# Fitting a minibinder to a TIGR03757 family protein

Let's begin with a tyrosine. It sits on a helix among leucines and valines, offering a broad ring to pack against and a hydroxyl for hydrogen bonding. It belongs to our target, a TIGR03757 family integrating conjugative element protein from Gammaproteobacteria.

Here is the target: MSETITPIKSYHLTLLALLGVFMHLVSYAETFIFTDQAHPMINTGKYPVYYLDAPTQFESQLSEGLPNDPLDAKQRALQRIQNNEIQQQLLTSYLPVVKAWQLGVTKVPAVVKDQCVVYGQPDVQKALQQIADYQQGNQ

And here is our 78-residue starting binder: MSEEEEDEEEFEKAKRELAKLPVKTLKEQESGNVSDDEIRKQQKQIMGLMIKIIDLAPKLNKRYALLVPVDFPPDLLQ

Everything I say about binding is inferred from predicted structures, with nothing measured. Each candidate is made from the best design so far, the template, and compared with it. The starting template has no reliable placement on the target.

## The second helix and the loop beyond it

We begin with K15L/I51L/A65Y/L76S, and predicted affinity decreases. The mutations touch all three binder helices and a loop, but neither design settles on the target, so we have no trustworthy contacts to explain the drop.

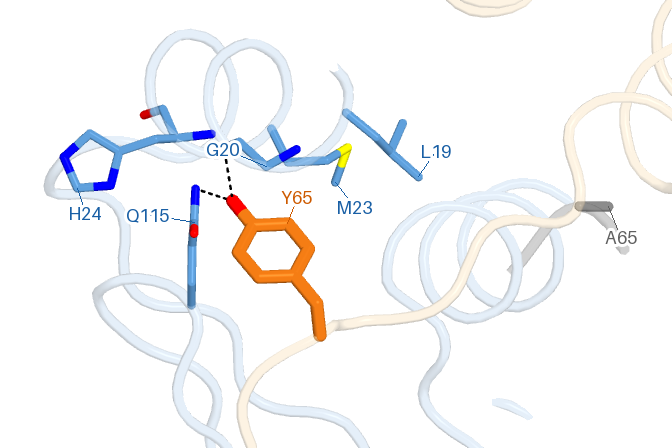
A65Y in superposed designs near the target's Met23, His24 and Gln115, with the old side chain gray, the new one orange and target residues blue. The close-ups each come from a single predicted structure, whose polar contacts are dashed; some don't hold up in repeat predictions, and the text doesn't count them.

Y64L, on its own, is predicted to weaken binding. An aromatic residue in the binder's loop becomes a smaller aliphatic one. Again neither pose is dependable, and we keep the starting template.

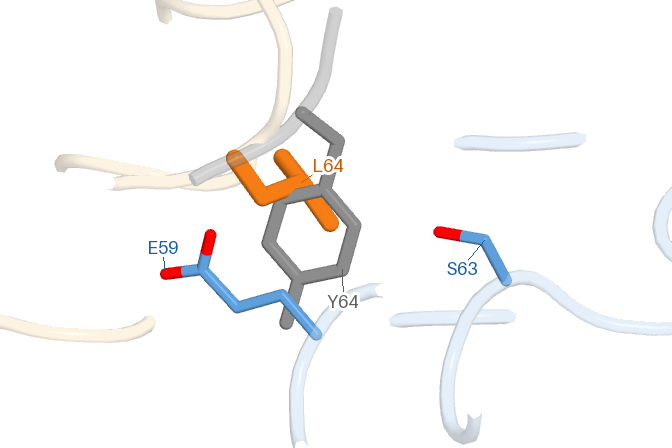
Y64L in superposed designs, beside the target's Glu59 and Ser63.

With M50A/L67V, predicted affinity increases. A defined pose appears, in which the binder's Ala50 grazes the target's Leu90 and its Val67 grazes the target's Glu59. Such light touches explain little, though smaller side chains may let the binder seat itself. This pair goes into the template.

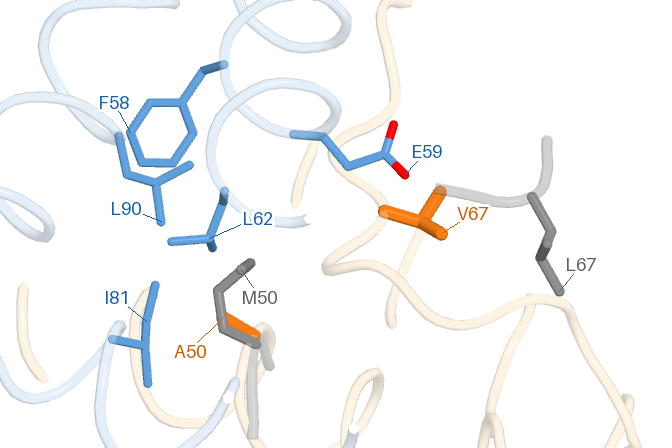
M50A/L67V among the target's Phe58, Glu59, Leu62, Ile81 and Leu90.

Next, K27R/A50M/I51T/P73W is predicted to weaken binding greatly. In the template, Lys27 lies against the target's Val98 and Trp101, Ile51 meets the target's Leu78, and Pro73 has no steady partner. The candidate loses its defined pose altogether, and we cannot say which mutation is responsible.

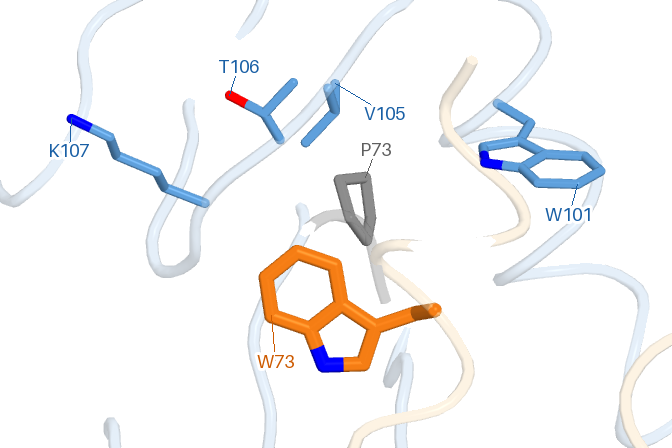
P73W in superposed designs, near the target's Trp101, Val105, Thr106 and Lys107.

## The first helix and the target's Tyr94

P22I is predicted to strengthen binding. The binder's Pro22 rests on the target's Tyr94, our opening tyrosine, and isoleucine keeps that contact while adding the target's Leu90. The binder's Ala19 also reaches the ring, although its Leu18 loses a backbone hydrogen bond there. Isoleucine plausibly covers this greasy patch better, and removing proline may ease the helix. We carry it forward.

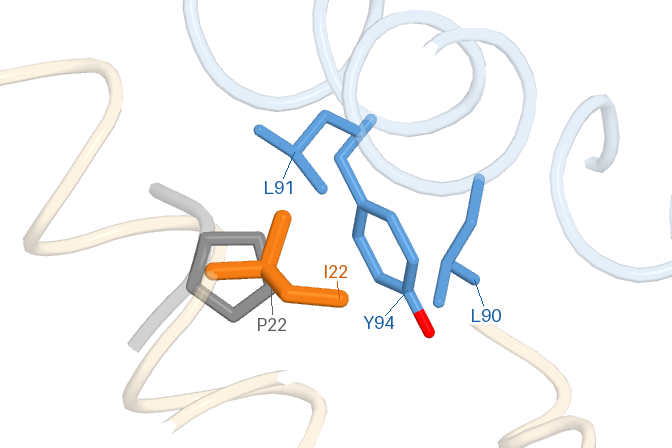
P22I against the target's Leu90, Leu91 and Tyr94.

I22T/M47L leaves predicted affinity essentially unchanged. The binder's Thr22 still meets the target's Tyr94, trading Leu90 for Leu91, while its Leu47 adds the target's Ile81 to methionine's contact with Gln87. Both mutations may be neutral, or they may cancel. The template stays.

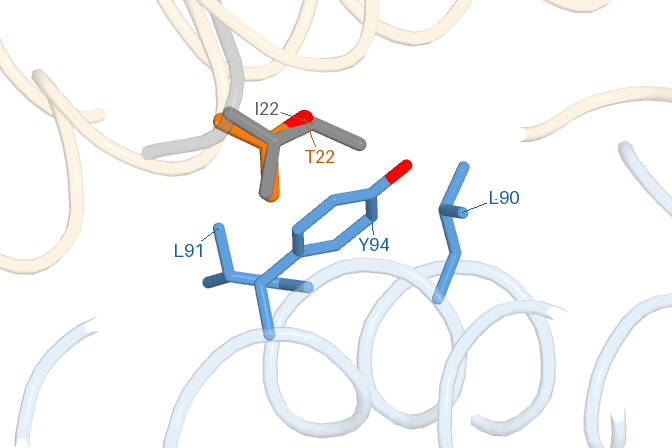
I22T beside the target's Leu90, Leu91 and Tyr94.

## The loop and the target's Glu59 to Pro70

Now N61L: predicted affinity decreases sharply, and the pose becomes unreliable. The binder's Asn61 only brushes the target's Pro70, so its contacts do not explain this. Asparagine can adopt turn geometries and cap helices in ways leucine cannot, so it may be shaping the loop.

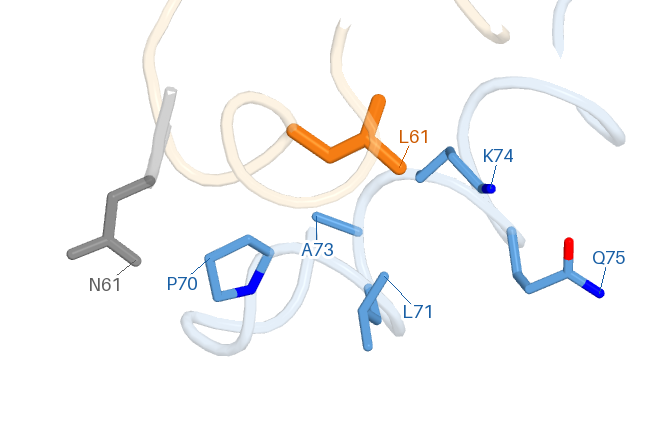
N61L in superposed designs, near the target's Pro70, Leu71, Ala73 and Lys74.

E30D/I51L/K62Q/R63A is predicted to weaken binding substantially. The binder's Arg63 hydrogen-bonds to the backbone of the target's Leu66 and lies against its Asn68, and alanine does neither. The binder's Gln62 loses a faint contact, its Leu51 only skims the target's Leu78, and its Asp30 keeps the bond to the target's Gln102. I suspect the missing arginine, but it is not tested alone.

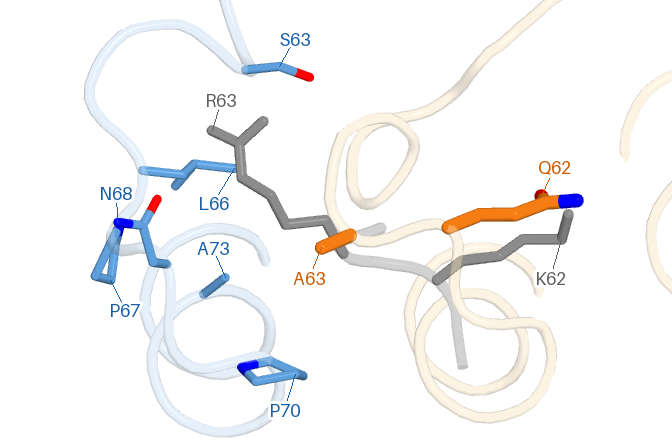
R63A/K62Q along the target's Ser63, Leu66, Pro67, Asn68 and Pro70.

For E30R/L66G/V68A/L77E, predicted affinity decreases steeply, and no dependable pose remains. The charge is reversed at the binder's Glu30, which bonds to the target's Gln102. Two lightly touching loop residues shrink, and an acid replaces the binder's Leu77 near the target's Val97 and Trp101. Any of these could be costly.

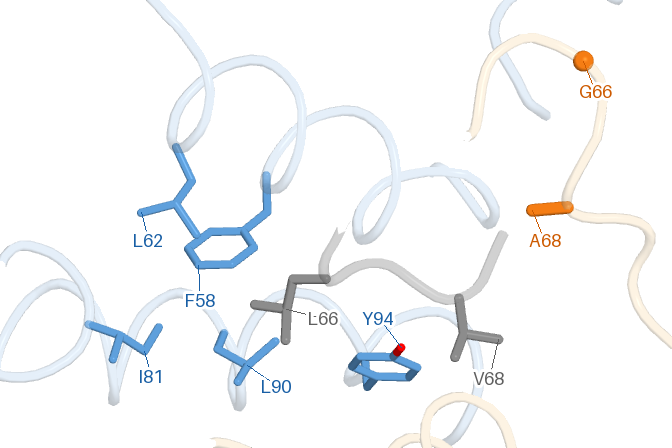
V68A/L66G in superposed designs, near the target's Phe58, Leu62, Ile81, Leu90 and Tyr94.

I51T/Y64L/L77F increases predicted affinity. Where the binder's Tyr64 meets only the target's Ser63, leucine also reaches the target's Leu62 and Leu66. The binder's Phe77 turns a glancing touch on the target's Val97 into real packing, and its Thr51 keeps the target's Leu78. Remember that Y64L alone fared worse in the starting design, so its value may depend on an established pose, or its companions may supply the gain. All three enter the template.

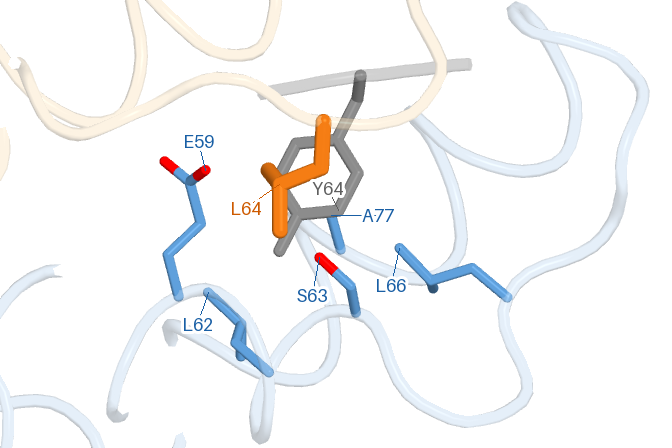
Y64L among the target's Glu59, Leu62, Ser63, Leu66 and Ala77.

Then comes R63Q/A65K/D71K, with a large decrease in predicted affinity. The template's Arg63 now bonds to the backbone of the target's Ser63, Leu66 and Pro67, and glutamine holds none of them. Neither new lysine gains a contact. As with alanine earlier, the inference is that arginine's reach and multiple hydrogen-bond donors are hard to replace.

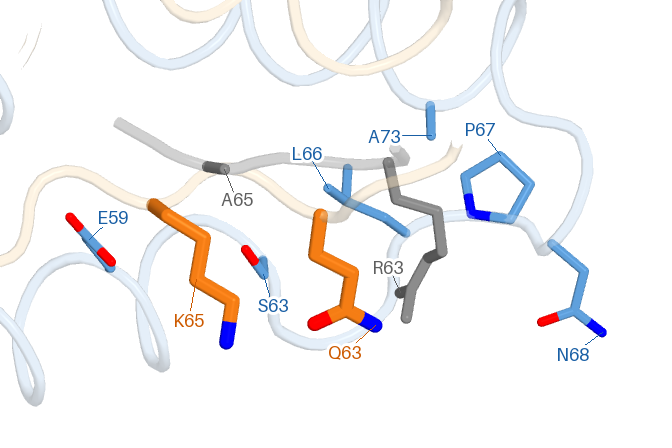
R63Q/A65K near the target's Glu59, Ser63, Leu66, Pro67 and Asn68.

## The helices around the target's Ile81 and Leu52

M47L/A50M/V70M/P73Y is predicted to strengthen binding. The binder's Ala50 has no steady partner by now, whereas methionine reaches the target's Ile81 and Leu90, and its Leu47 preserves the old contacts. The binder's Met70 moves from the target's Val97 to Leu52 and Asp53. Its Tyr73, unlike proline, packs against the target's Leu52 and Val97 and bonds to the Leu52 backbone.

The gain may come from filling vacant space. Since we earlier improved while removing Met50, and fared worse in another candidate restoring it, its worth seems to depend on context. This becomes the template.

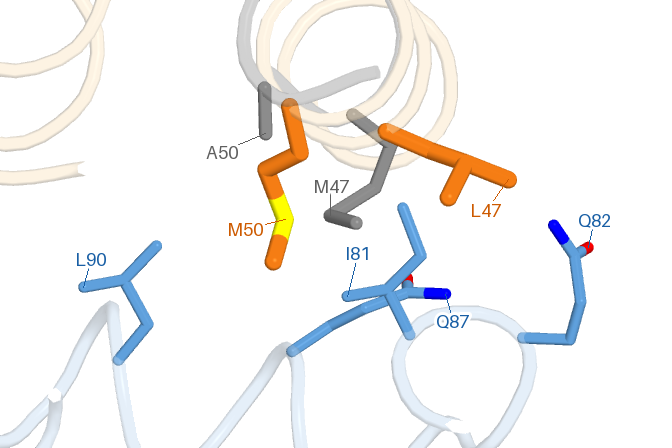
M47L/A50M facing the target's Ile81, Gln82, Gln87 and Leu90.

With E30D/L47I/K62L/L64Y, predicted affinity decreases markedly. The binder's shorter Asp30 loses the hydrogen bond to the target's Gln102, and its Ile47 lets go of the target's Ile81. Its Tyr64 exchanges the target's Ser63 for Ala77, while its Leu62 adds nothing. Several small misfits may be accumulating.

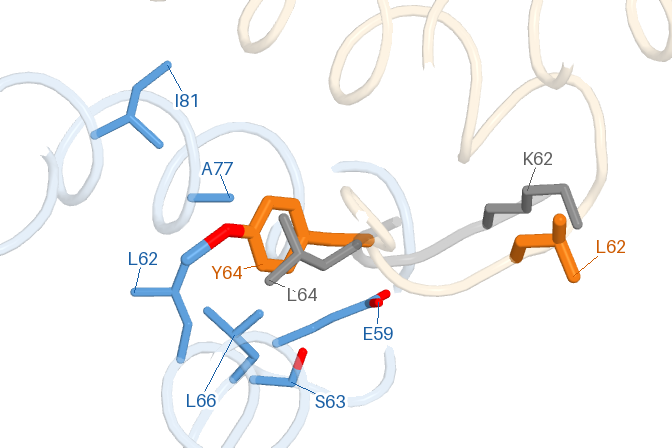
L64Y/K62L near the target's Glu59, Leu62, Ser63, Leu66 and Ala77.

P58E alone is predicted to weaken binding. The binder's Pro58 nestles against the target's Pro70, Leu71 and Lys74. Glutamate loses Leu71 and forms no salt bridge with the lysine. The binder's Arg63 also gives up its bond to the target's Leu66 backbone, which suggests that the proline helps position the following loop.

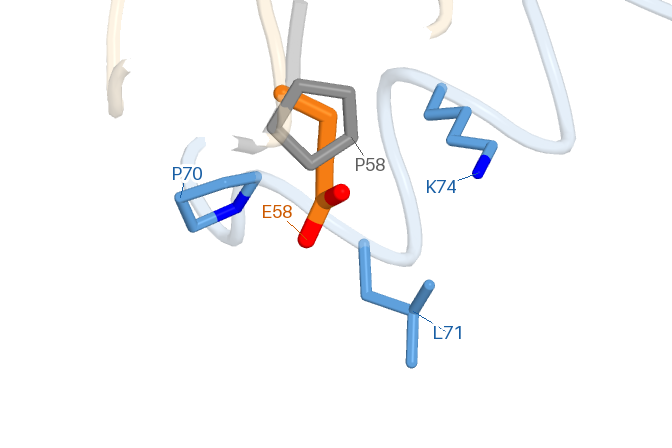
P58E against the target's Pro70, Leu71 and Lys74.

A19V/M50I/I54F/L64V brings a large decrease in predicted affinity. The binder's Val19 keeps the target's Tyr94, but its Ile50 loses the target's Leu90. Its Phe54 drops the target's Lys74 and Ile81, and its Val64 retains only the target's Leu66. Every replacement is hydrophobic, so shape is the likelier problem.

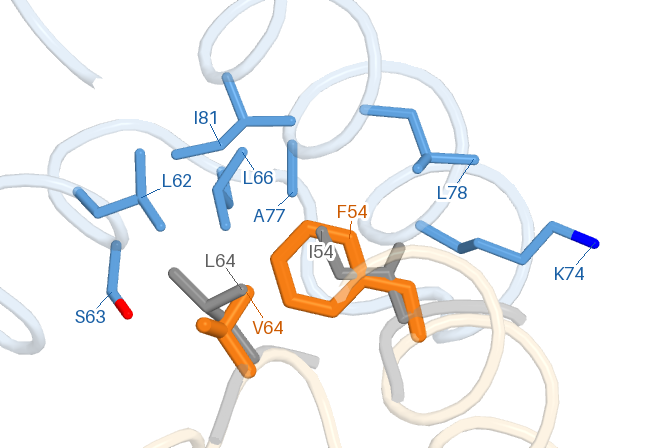
I54F/L64V among the target's Leu62, Leu66, Lys74, Ala77, Leu78 and Ile81.

## The target's Trp101 and its neighbours

K27R/A65G increases predicted affinity. The binder's Arg27 lies on the target's Trp101 as lysine did, and its flat, charged end may suit the ring. Where the binder's Ala65 only grazes the target's Glu59, glycine makes a backbone hydrogen bond, and the backbone of the binder's Val68 now bonds to the target's Tyr94. Glycine may let the loop settle closer, but we cannot divide the credit, and K27R also appeared in a much poorer candidate. We keep both.

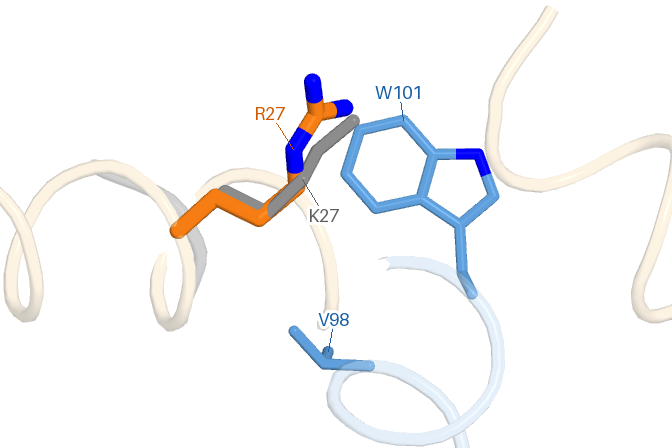
K27R beside the target's Val98 and Trp101.

R27H/Y73N is predicted to weaken binding considerably. The binder's His27 no longer holds the target's Trp101, and its Asn73 loses the target's Val97 and Leu52, hydrogen bond included. Both side chains may simply fall short of their former partners.

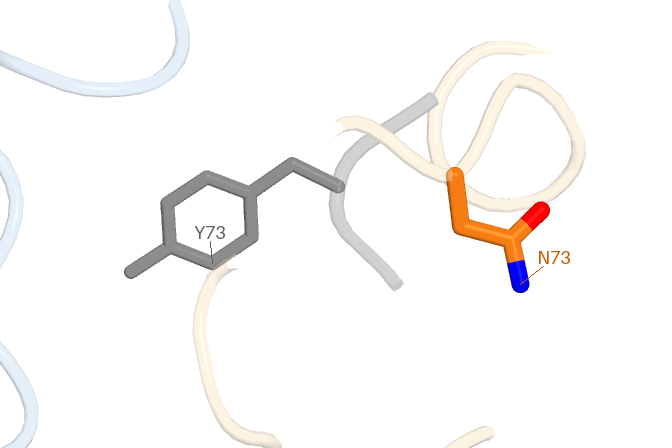
Y73N in superposed designs, with no target residue close enough to draw.

Under I22M/R27N/L47A, predicted affinity decreases. The binder's Met22 keeps isoleucine's partners, and its Asn27 touches the target's Val98 and Trp101 and bonds to Gln102. However, the binder's Glu30 loses its own bond to that glutamine, its Val68 and Tyr73 lose theirs elsewhere, and its Ala47 only skims the target's Ile81. The new bond apparently cannot offset these losses.

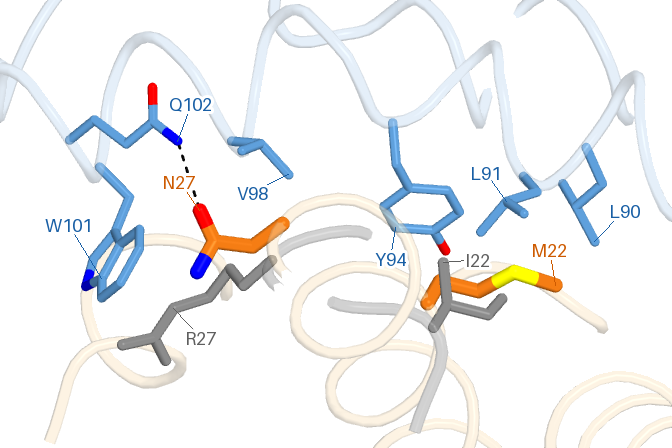
I22M/R27N along the target's Leu90, Leu91, Tyr94, Val98, Trp101 and Gln102.

L26M/T51D/G65A/Y73L is predicted to weaken binding severely. The binder's Met26 keeps leucine's partners, and its Asp51 presses a charge against the target's Leu78. Its Ala65 gives up the backbone bond to the target's Glu59, and its Leu73 loses the target's Leu52 and barely reaches Val97. These all look unfavorable except the methionine, though none is isolated.

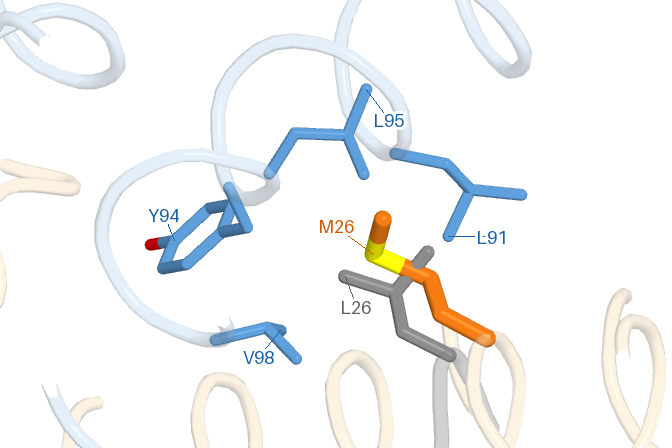
L26M against the target's Leu91, Tyr94, Leu95 and Val98.

## The interface as a whole

Our best design is the template produced by K27R/A65G. It also carries P22I/M47L/I51T/Y64L/L67V/V70M/P73Y/L77F, with position 50 back at methionine. Its interface is confidently modelled, and its predicted affinity is far above that of the start.

Here is its sequence: MSEEEEDEEEFEKAKRELAKLIVKTLREQESGNVSDDEIRKQQKQILGLMTKIIDLAPKLNKRLGLVVPMDFYPDLFQ

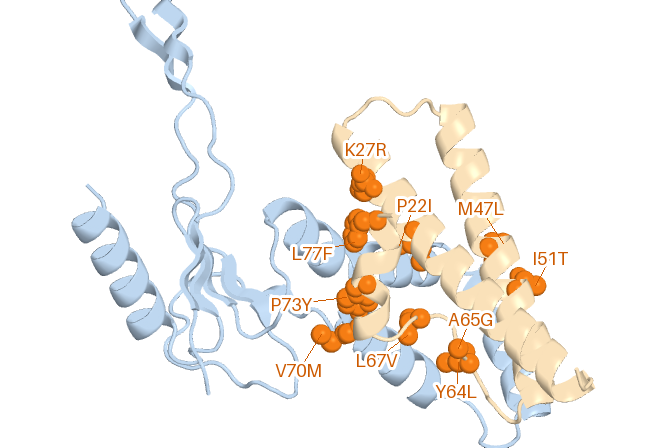
The final complex, with the target pale blue, the binder pale orange and side chains that differ from the start as orange spheres.

So what does this target want? The predictions favor hydrophobic cover for its helix from Leu90 to Trp101, supplied by the binder's Ile22, Leu26 and Phe77. At the edge, they favor the binder's Arg27 on the tryptophan and Glu30 reaching the target's Gln102. Around the target's Ile81, they favor well-fitted aliphatic side chains, the binder's Leu47, Met50 and Ile54, with its Asp55 pairing with the target's Lys74.

Further along the binder, the favored arrangement has Pro58 and Asn61 leading into the loop, Arg63 donating hydrogen bonds to the target's backbone, and Leu64 against the target's Leu62 and Leu66. The binder's Gly65 and following backbone bond to the target's Glu59, and its Tyr73 both packs and bonds at the target's Leu52.

The clearest things to avoid, because they are tested singly, are leucine at binder position 61 and glutamate at 58. With less certainty, the predictions also disfavor shortening the binder's Arg63 or Tyr73, placing acids against hydrophobic patches, and treating one greasy side chain as interchangeable with another.